The target is a DUF1659 domain-containing protein from Clostridium chauvoei, and the sequence used may be just one domain of it. The binding site combines a largely hydrophobic helical surface with an exposed strand and the loop that follows it. The binder is a nanobody (VHH) of 126 residues. Every structure and every effect on binding described here is predicted by computation, not measured.

Target sequence: MAATSELVKNSLKLSYLVGEKKTKTQSFKNIAESATDDQLVELSDGIEKLLAHSVETVRKEQIFKISKGI

Starting nanobody: QVQLVESGGGLVQAGGSLRLSCAASGRTDSLIATGWFRQAQGKEREFVATITSFGGITYYTNSVKGRFTISRDDATNTVYLQMNSLKPEDTAIYYCAAATLSDEFDPYDPNSYNYWGQGTQVTVSS

Here is the predicted structure of the unmutated complex.
């Protein structure tokens, strides 16, 4: 009898300042489960250039469904 | 301000291979992802594959995993779809699509893509 977990949401969130104390967030939905943290940093660095703002935080947001085993 | 031109479609026998090209021109430095969708006669347009402009992150629909490979060449602003082991059910018009920066990007959602090519026909005979 083994419980299982399934990744059901996988998002990358980039937060950056657009003025004093005002923060905006860029969201990438459905990030591939196989993407490494190095690849995610490369993505965020490229996006940072397009934003013309410094990215303050890079976050992964993951939600799992836990199912009971038999 | 981005133009996408597909090429490489055609008629091929089942089991054969084709390589699609999507050449991007214009303000291509604004793109965050480029990919492929396809539409078979009488069906909705469906996601095939996408690659991000940074980090090389790839996405595939399940029915093409292991058979199709998406890649990009930064020097030529061209994205390729290598299609191997082709099946009759792969017959469709293949559209290149590209996305620019927005608050939210979902690689599987055609509404996340801002620019579309005119399509290239791929026909796989049995």
């Amino acid at each position: 009898m083994a419980a299982t977990s399934e990744l059901v949401k996988n998002s990358l969130k980039l937060s950056y300042l657009v003025g004093e104390k005002k923060t905006k967030t860029q969201s990438f939905k459905n990030i591939a489960e196989s993407a490494t943290d190095d690849q995610l940093v490369e993505l965020s660095d490229g996006i940072e250039k397009l934003l013309a703002h410094s990215v303050e935080t890079v976050r992964k947001e993951q939600i799992f469904k836990i199912s009971k085993g038999i | 301000q981005v133009q996408l031109v597909e090429s490489g479609g055609g008629l091929v026998q089942a089991g054969g291979s084709l390589r699609l090209s999507c050449a991007a021109s214009g303000r291509t430095d604004s793109l965050i992802a480029t990919g492929w969708f396809r539409q078979a006669q009488g069906k909705e347009r469906e996601f095939v594959a996408t690659i991000t402009s940074f980090g090389g992150i790839t996405y595939y629909t399940n029915s093409v995993k292991g058979r199709f490979t998406i890649s990009r060449d930064d020097a030529t602003n061209t994205v390729y779809l290598q299609m191997n082991s082709l099946k009759p059910e792969d017959t469709a018009i293949y559209y290149c699509a590209a996305a620019t920066l927005s608050d939210e990007f979902d690689p599987y959602d055609p509404n996340s893509y801002n620019y579309w090519g005119q399509g290239t026909q791929v026909t796989v005979s049995s």

Numbering runs sequentially along each chain, not by an antibody scheme. At the start, the binder's CDR2 lies against the helical surface, around target Q39, L43, I47 and L50. Its CDR3 pairs backbone to backbone with target S27 and K29 and continues to target N30. All changes are in the binder, and each candidate is compared with the working design, the best one so far.

Q: What does D29->S in CDR1 do?

A: Predicted binding stays about level, and the change is not kept. Aspartate and serine both merely graze target L50, so the charge at this peripheral position seems to matter little.

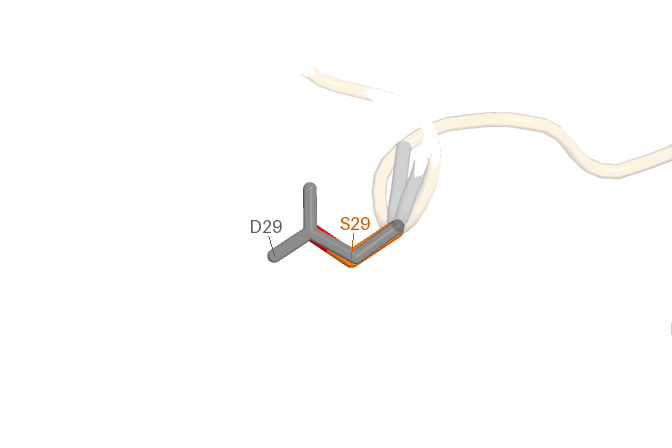
D29->S, with no target residue near enough to draw; close-ups show old side chains in gray, new ones in orange and target residues in blue. Dashes in these pictures mark polar contacts in a single prediction; the description keeps to bonds found in a majority of the models.

Q: How does G56->H/D103->R, in CDR2 and CDR3, fare?

A: The score is essentially unchanged, so the working design stays. H56 makes a backbone hydrogen bond to target Q39, which glycine only brushed, while binder I32 loses contact with target F28. R103 keeps the aspartate's pairing with target S27. That pairing uses only backbone atoms, which may be why it survives a charge reversal.

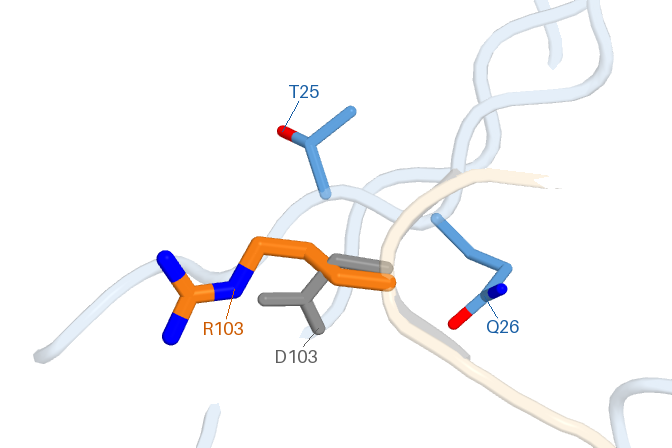
D103->R beside target T25 and Q26.

Q: What happens with F54->I/G55->Y in CDR2?

A: This candidate is predicted to bind far worse and cannot be placed reliably on the target. F54 normally covers target L43, G46, I47 and L50, and the backbone of G55 hydrogen-bonds to target Q39. Losing the flat ring, crowding the glycine position, or both could be responsible.

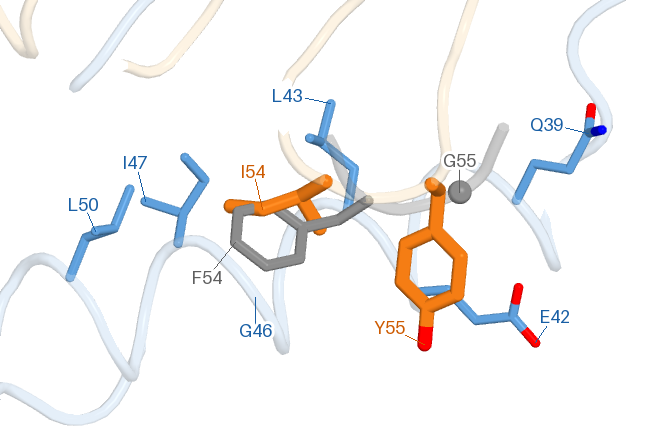
F54->I/G55->Y with target Q39, E42, L43, G46, I47 and L50.

Q: What about L101->R/S102->R in CDR3?

A: Computed binding goes up, and this becomes the working design. L101 lay against target Q26, I47, L50 and L51. R101 still touches the two leucines and now hydrogen-bonds to Q26, while R102 preserves serine's backbone bond to that glutamine. Binder I32 lets go of target F28. Arginine's long hydrocarbon stem and polar tip plausibly suit this border between greasy and polar surface, though the gain belongs to the pair.

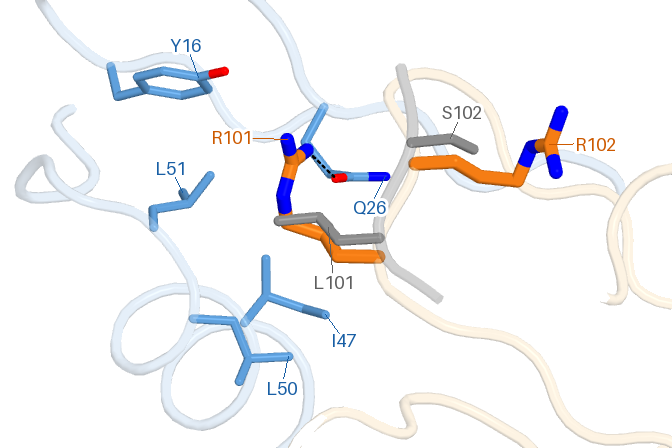
L101->R/S102->R with target Y16, Q26, I47, L50 and L51.

Q: How does I32->Y/I57->V, in CDR1 and CDR2, compare?

A: It is far inferior by the score, with no dependable bound structure. In the working design, I32 touches target I47, and I57 rests against target A35, Q39 and L43. Tyrosine may be too large for the first spot or valine too short for the second.

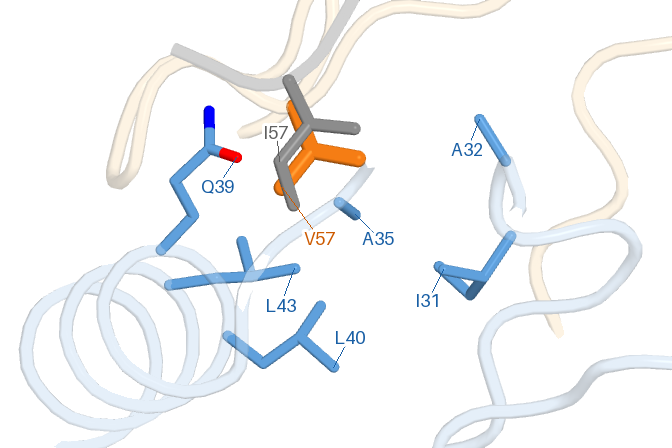
I57->V with target I31, A32, A35, Q39, L40 and L43.

Q: What is the effect of I57->F/Y59->I in CDR2?

A: The pair is expected to hurt badly, and the binder's position becomes uncertain. A rigid ring replaces the isoleucine beside target A35, Q39 and L43, and the tyrosine covering target I31 and A32 shrinks. Both candidates that alter I57 fare poorly, suggesting a snug fit, but each carries a second change.

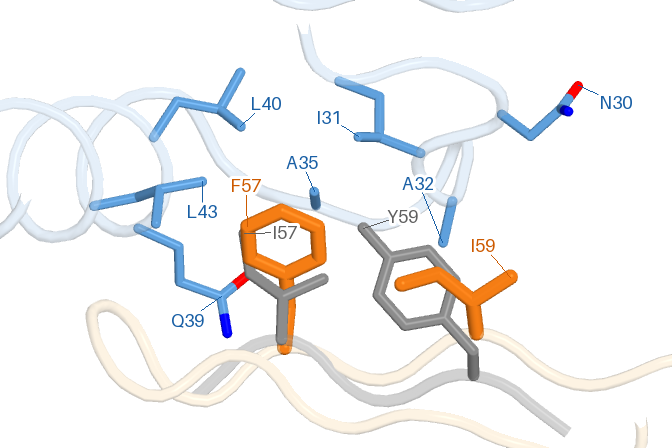
I57->F/Y59->I with target N30, I31, A32, A35, Q39, L40 and L43.

Q: What does G55->R do by itself?

A: Computed binding drops steeply, and no trustworthy complex emerges. Glycine brings this part of CDR2 close enough for its backbone to bond to target Q39. A long side chain probably lacks room there, or the loop needs a backbone shape that glycine adopts most easily.

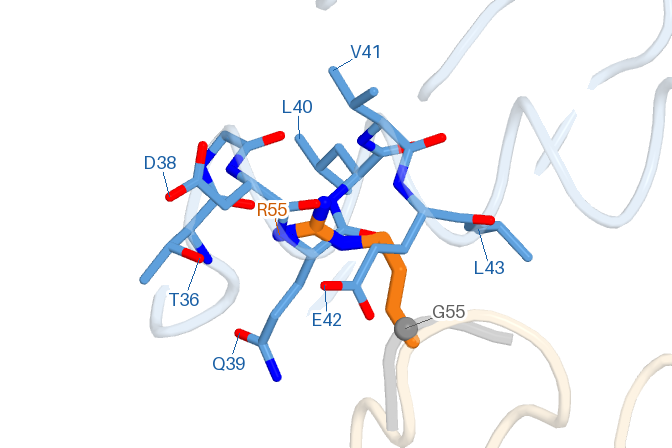
G55->R, overlaid on the earlier design's pose, with target residues T36 through L43.

Q: How does T52->R/F54->M in CDR2 turn out?

A: Predicted binding is much worse, and the docking is unresolved. T52 has no steady target contact to lose, but arginine brings bulk and charge close to hydrophobic surface. Methionine replaces the ring over target L43, G46, I47 and L50 with a flexible chain. Either could do the damage.

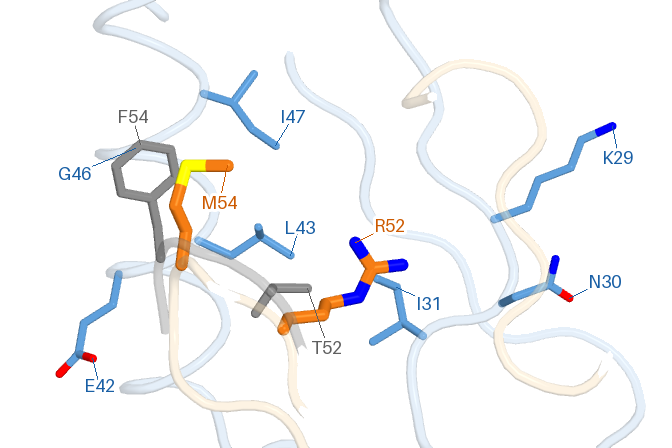
T52->R/F54->M with target K29, N30, I31, E42, L43, G46 and I47.

Q: What comes of R102->Y in CDR3?

A: It is inferior by the score. Tyrosine trades the backbone bond to target Q26 for packing against target Q26, I47, L50 and L51. Binder Y59 gains hydrogen bonds to the backbone of target N30 and A32, and binder D103 leans on target Q26. However, binder I32, F54 and I57 lose target I47, L50 and L43, respectively. The new ring seems to gain its place at the expense of existing hydrophobic contacts.

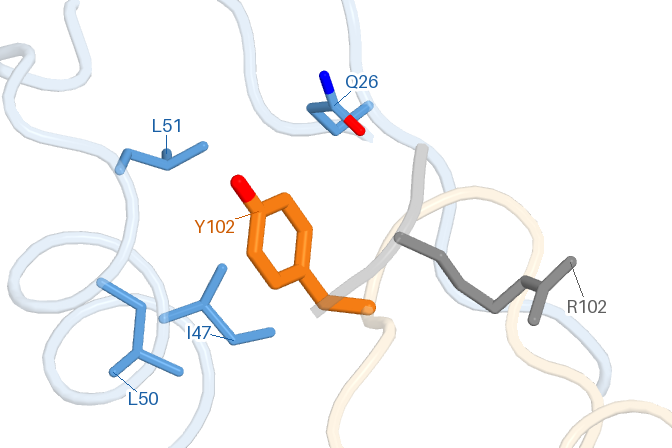
R102->Y with target Q26, I47, L50 and L51.

Q: What happens with G55->N/D103->Q, in CDR2 and CDR3?

A: The candidate is expected to bind far worse, and its placement is unreliable. G55 bonds to target Q39 and D103 to target Q26 and S27, all through the binder's backbone. Since position 103 accepted arginine in an earlier pair, losing the glycine is the likelier cause.

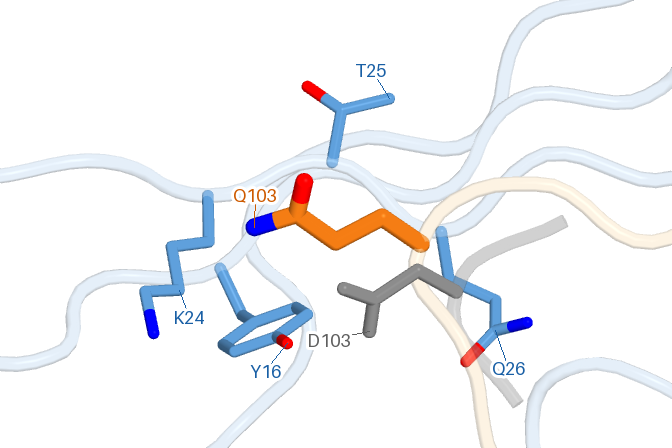
D103->Q with target Y16, K24, T25 and Q26.

Q: What does F54->L do alone?

A: It is predicted to hurt severely, leaving no convincing bound arrangement. Leucine is hydrophobic too, so greasiness alone appears insufficient. Target G46 has no side chain, and a flat ring may fill the resulting hollow among target L43, I47 and L50 better than a branched group can.

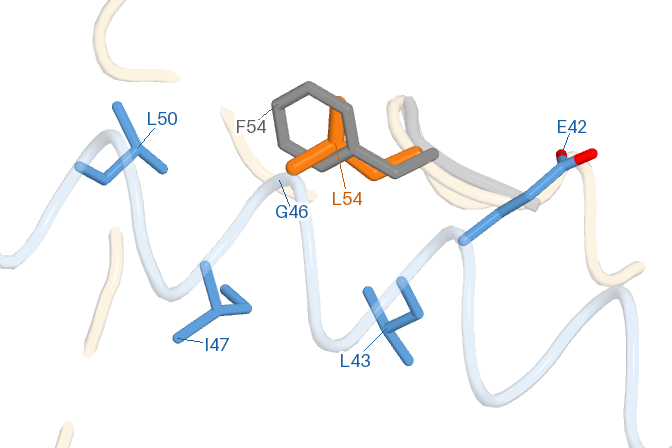
F54->L with target E42, L43, G46, I47 and L50.

Q: How does D106->H/Y108->V in CDR3 fare?

A: Computed binding falls a long way, and the complex cannot be modelled with confidence. D106 lies against target K29 and hydrogen-bonds to target N30, which Y108 also touches. Removing a negative charge beside the lysine could be costly, although the smaller valine may contribute.

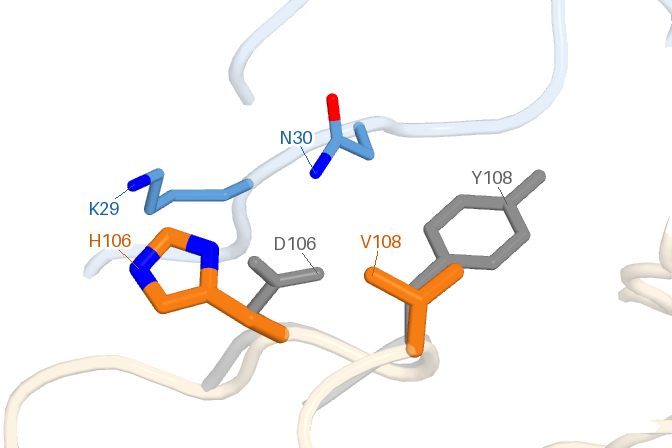
D106->H/Y108->V, overlaid on the earlier design's pose, with target K29 and N30.

Q: What about F54->Y?

A: Predicted binding hardly moves, so phenylalanine stays. Tyrosine holds on to target L43 and G46 but no longer contacts target I47 and L50. Set beside the leucine result, this suggests that the aromatic ring is what matters, and that an added hydroxyl brings no net benefit.

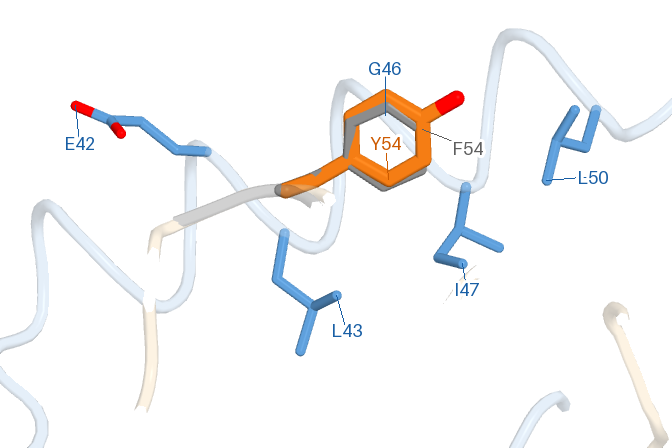
F54->Y with target E42, L43, G46, I47 and L50.

Q: What is the effect of R101->Q in CDR3?

A: This candidate is predicted to bind worse. Glutamine keeps the hydrogen bond to target Q26, lies against it and still touches target L51, but it loses target L50. Binder I32 regains target F28. The hydrogen bond alone seems not to be enough, and arginine's reach or charge probably contributes.

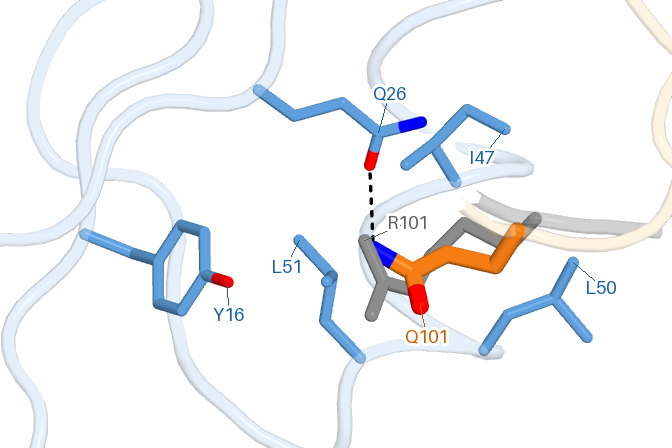
R101->Q with target Y16, Q26, I47, L50 and L51.

Q: How does Y59->T/Y108->I, in CDR2 and CDR3, compare?

A: It is superior by the score and becomes the working design. T59 only skims target N30 and A32, whereas tyrosine covered target I31 and A32. I108 maintains contact with target N30. Nearby, binder I57 reaches target L40, and binder E104 recovers the salt bridge to target K29 seen at the start. Smaller side chains may let the loops settle better, but neither change is tested alone.

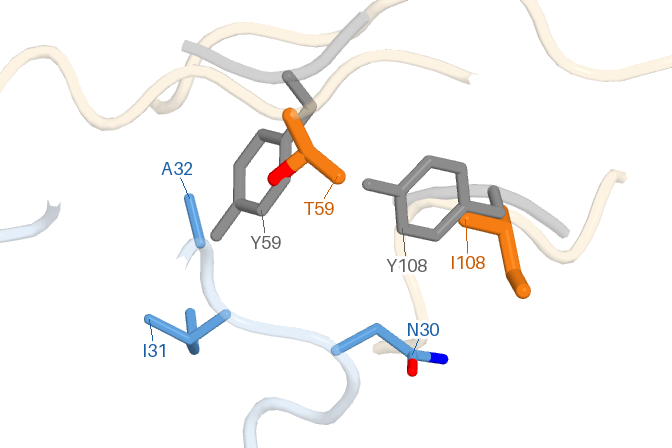
Y59->T/Y108->I with target N30, I31 and A32.

Q: What comes of R101->F/D106->F in CDR3?

A: Computed binding goes down sharply. F101 touches target Q26 and L51 but gives up the hydrogen bond to Q26 and the contact with target L50. F106 stays against target K29 without bonding to target N30, and binder E104 loses both its packing and its salt bridge with that lysine. Added contacts, from binder I32 to target F28 and binder P107 to target K29, apparently cannot replace these polar interactions.

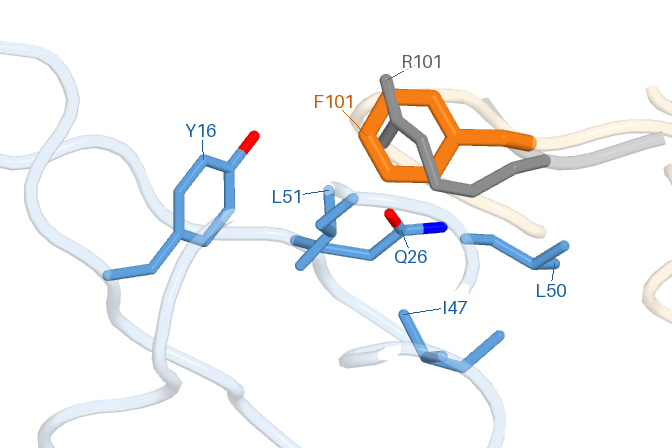
R101->F with target Y16, Q26, I47, L50 and L51.

Q: What happens with G55->S/T58->M in CDR2?

A: The pair is expected to hurt. S55 bonds to the backbone of target Q39 and presses against target Q39, E42 and L43, while position 58 scarcely reaches target A32 with either residue. Binder I32 gains target F28 and binder R101 gains target I47, but binder I57 loses target L40 and L43, and binder D103 loses its bond to target Q26. Even a small side chain at 55 may push the loop out of place, though methionine's share is unknown.

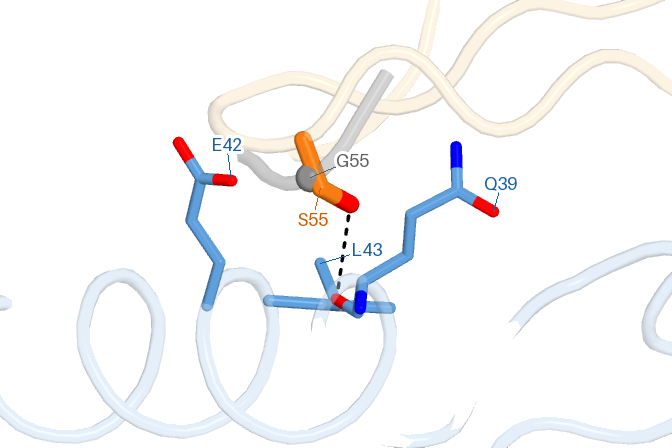
G55->S with target Q39, E42 and L43.

Q: What does T52->F in CDR2 do?

A: It is predicted to bind better and is carried into the working design. Threonine made only glancing contact with target L43, whereas phenylalanine nestles against target F28, I31 and L43. The ring appears to fill unused hydrophobic space between strand and helix without displacing other contacts. Here the credit goes to a single change.

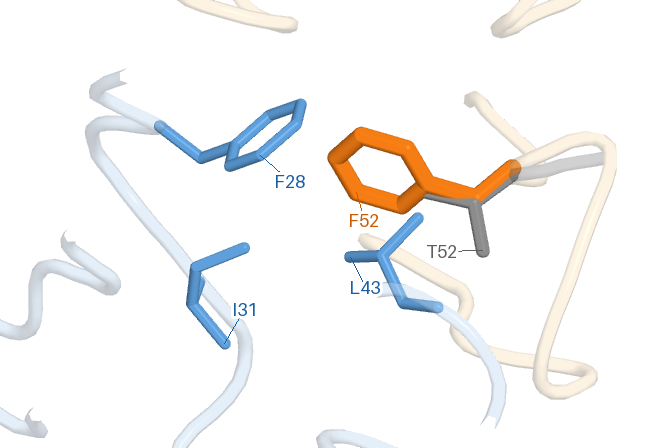
T52->F with target F28, I31 and L43.

Q: How does F54->L/G55->H in CDR2 turn out?

A: By the score it is far inferior. L54 keeps target G46 and I47 but loses target L43 and L50. H55 touches target E42 instead of bonding to target Q39, and binder G56 loses its own backbone bond to that glutamine. This fits the earlier signs that the loop needs a ring followed by a glycine.

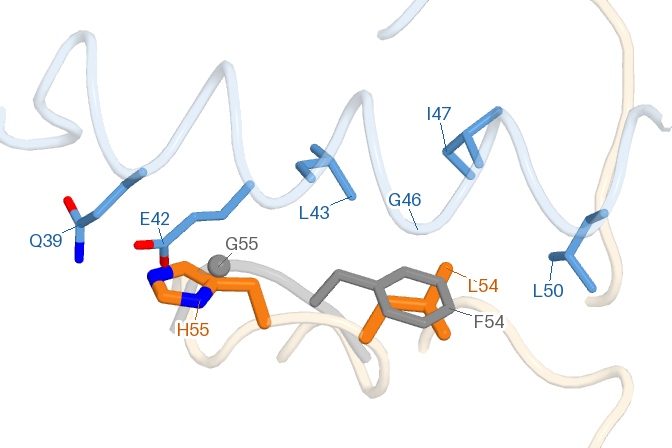
F54->L/G55->H with target Q39, E42, L43, G46, I47 and L50.

The best design overall carries T52->F/Y59->T/L101->R/S102->R/Y108->I. It is predicted to bind far better than the starting nanobody, and its interface is modelled with confidence.

Final nanobody: QVQLVESGGGLVQAGGSLRLSCAASGRTDSLIATGWFRQAQGKEREFVATIFSFGGITTYTNSVKGRFTISRDDATNTVYLQMNSLKPEDTAIYYCAAATRRDEFDPIDPNSYNYWGQGTQVTVSS

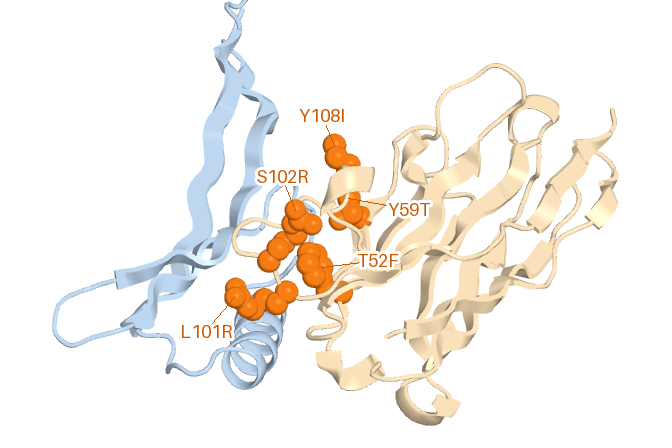
The whole final complex, with the target in pale blue, the binder in pale orange and the side chains that differ from the start as orange spheres.

On the target's hydrophobic face, the predictions favor a closely shaped CDR2. That means phenylalanine at 52 against target F28, I31 and L43, an aromatic ring at 54 over target G46, and glycine at 55, whose backbone joins that of binder G56 in bonding to target Q39. Isoleucines at binder 32 and 57 complete this face, though they are only varied in pairs.

Along the target's strand and loop, the predictions favor polar partners. Arginine outperforms glutamine at binder 101 and tyrosine at 102, both beside target Q26. Binder D103 and F105 supply backbone pairing, and acidic E104 and D106 meet target K29 and N30. The smaller T59 and I108 are favored together over the original tyrosines.

The things to avoid, on these predictions, are a non-aromatic residue at binder 54, a side chain at 55 and, less certainly, loss of the aspartate at 106. Added bulk appears to pay where it fills empty hydrophobic space, and to cost where it displaces existing packing or polar bonds.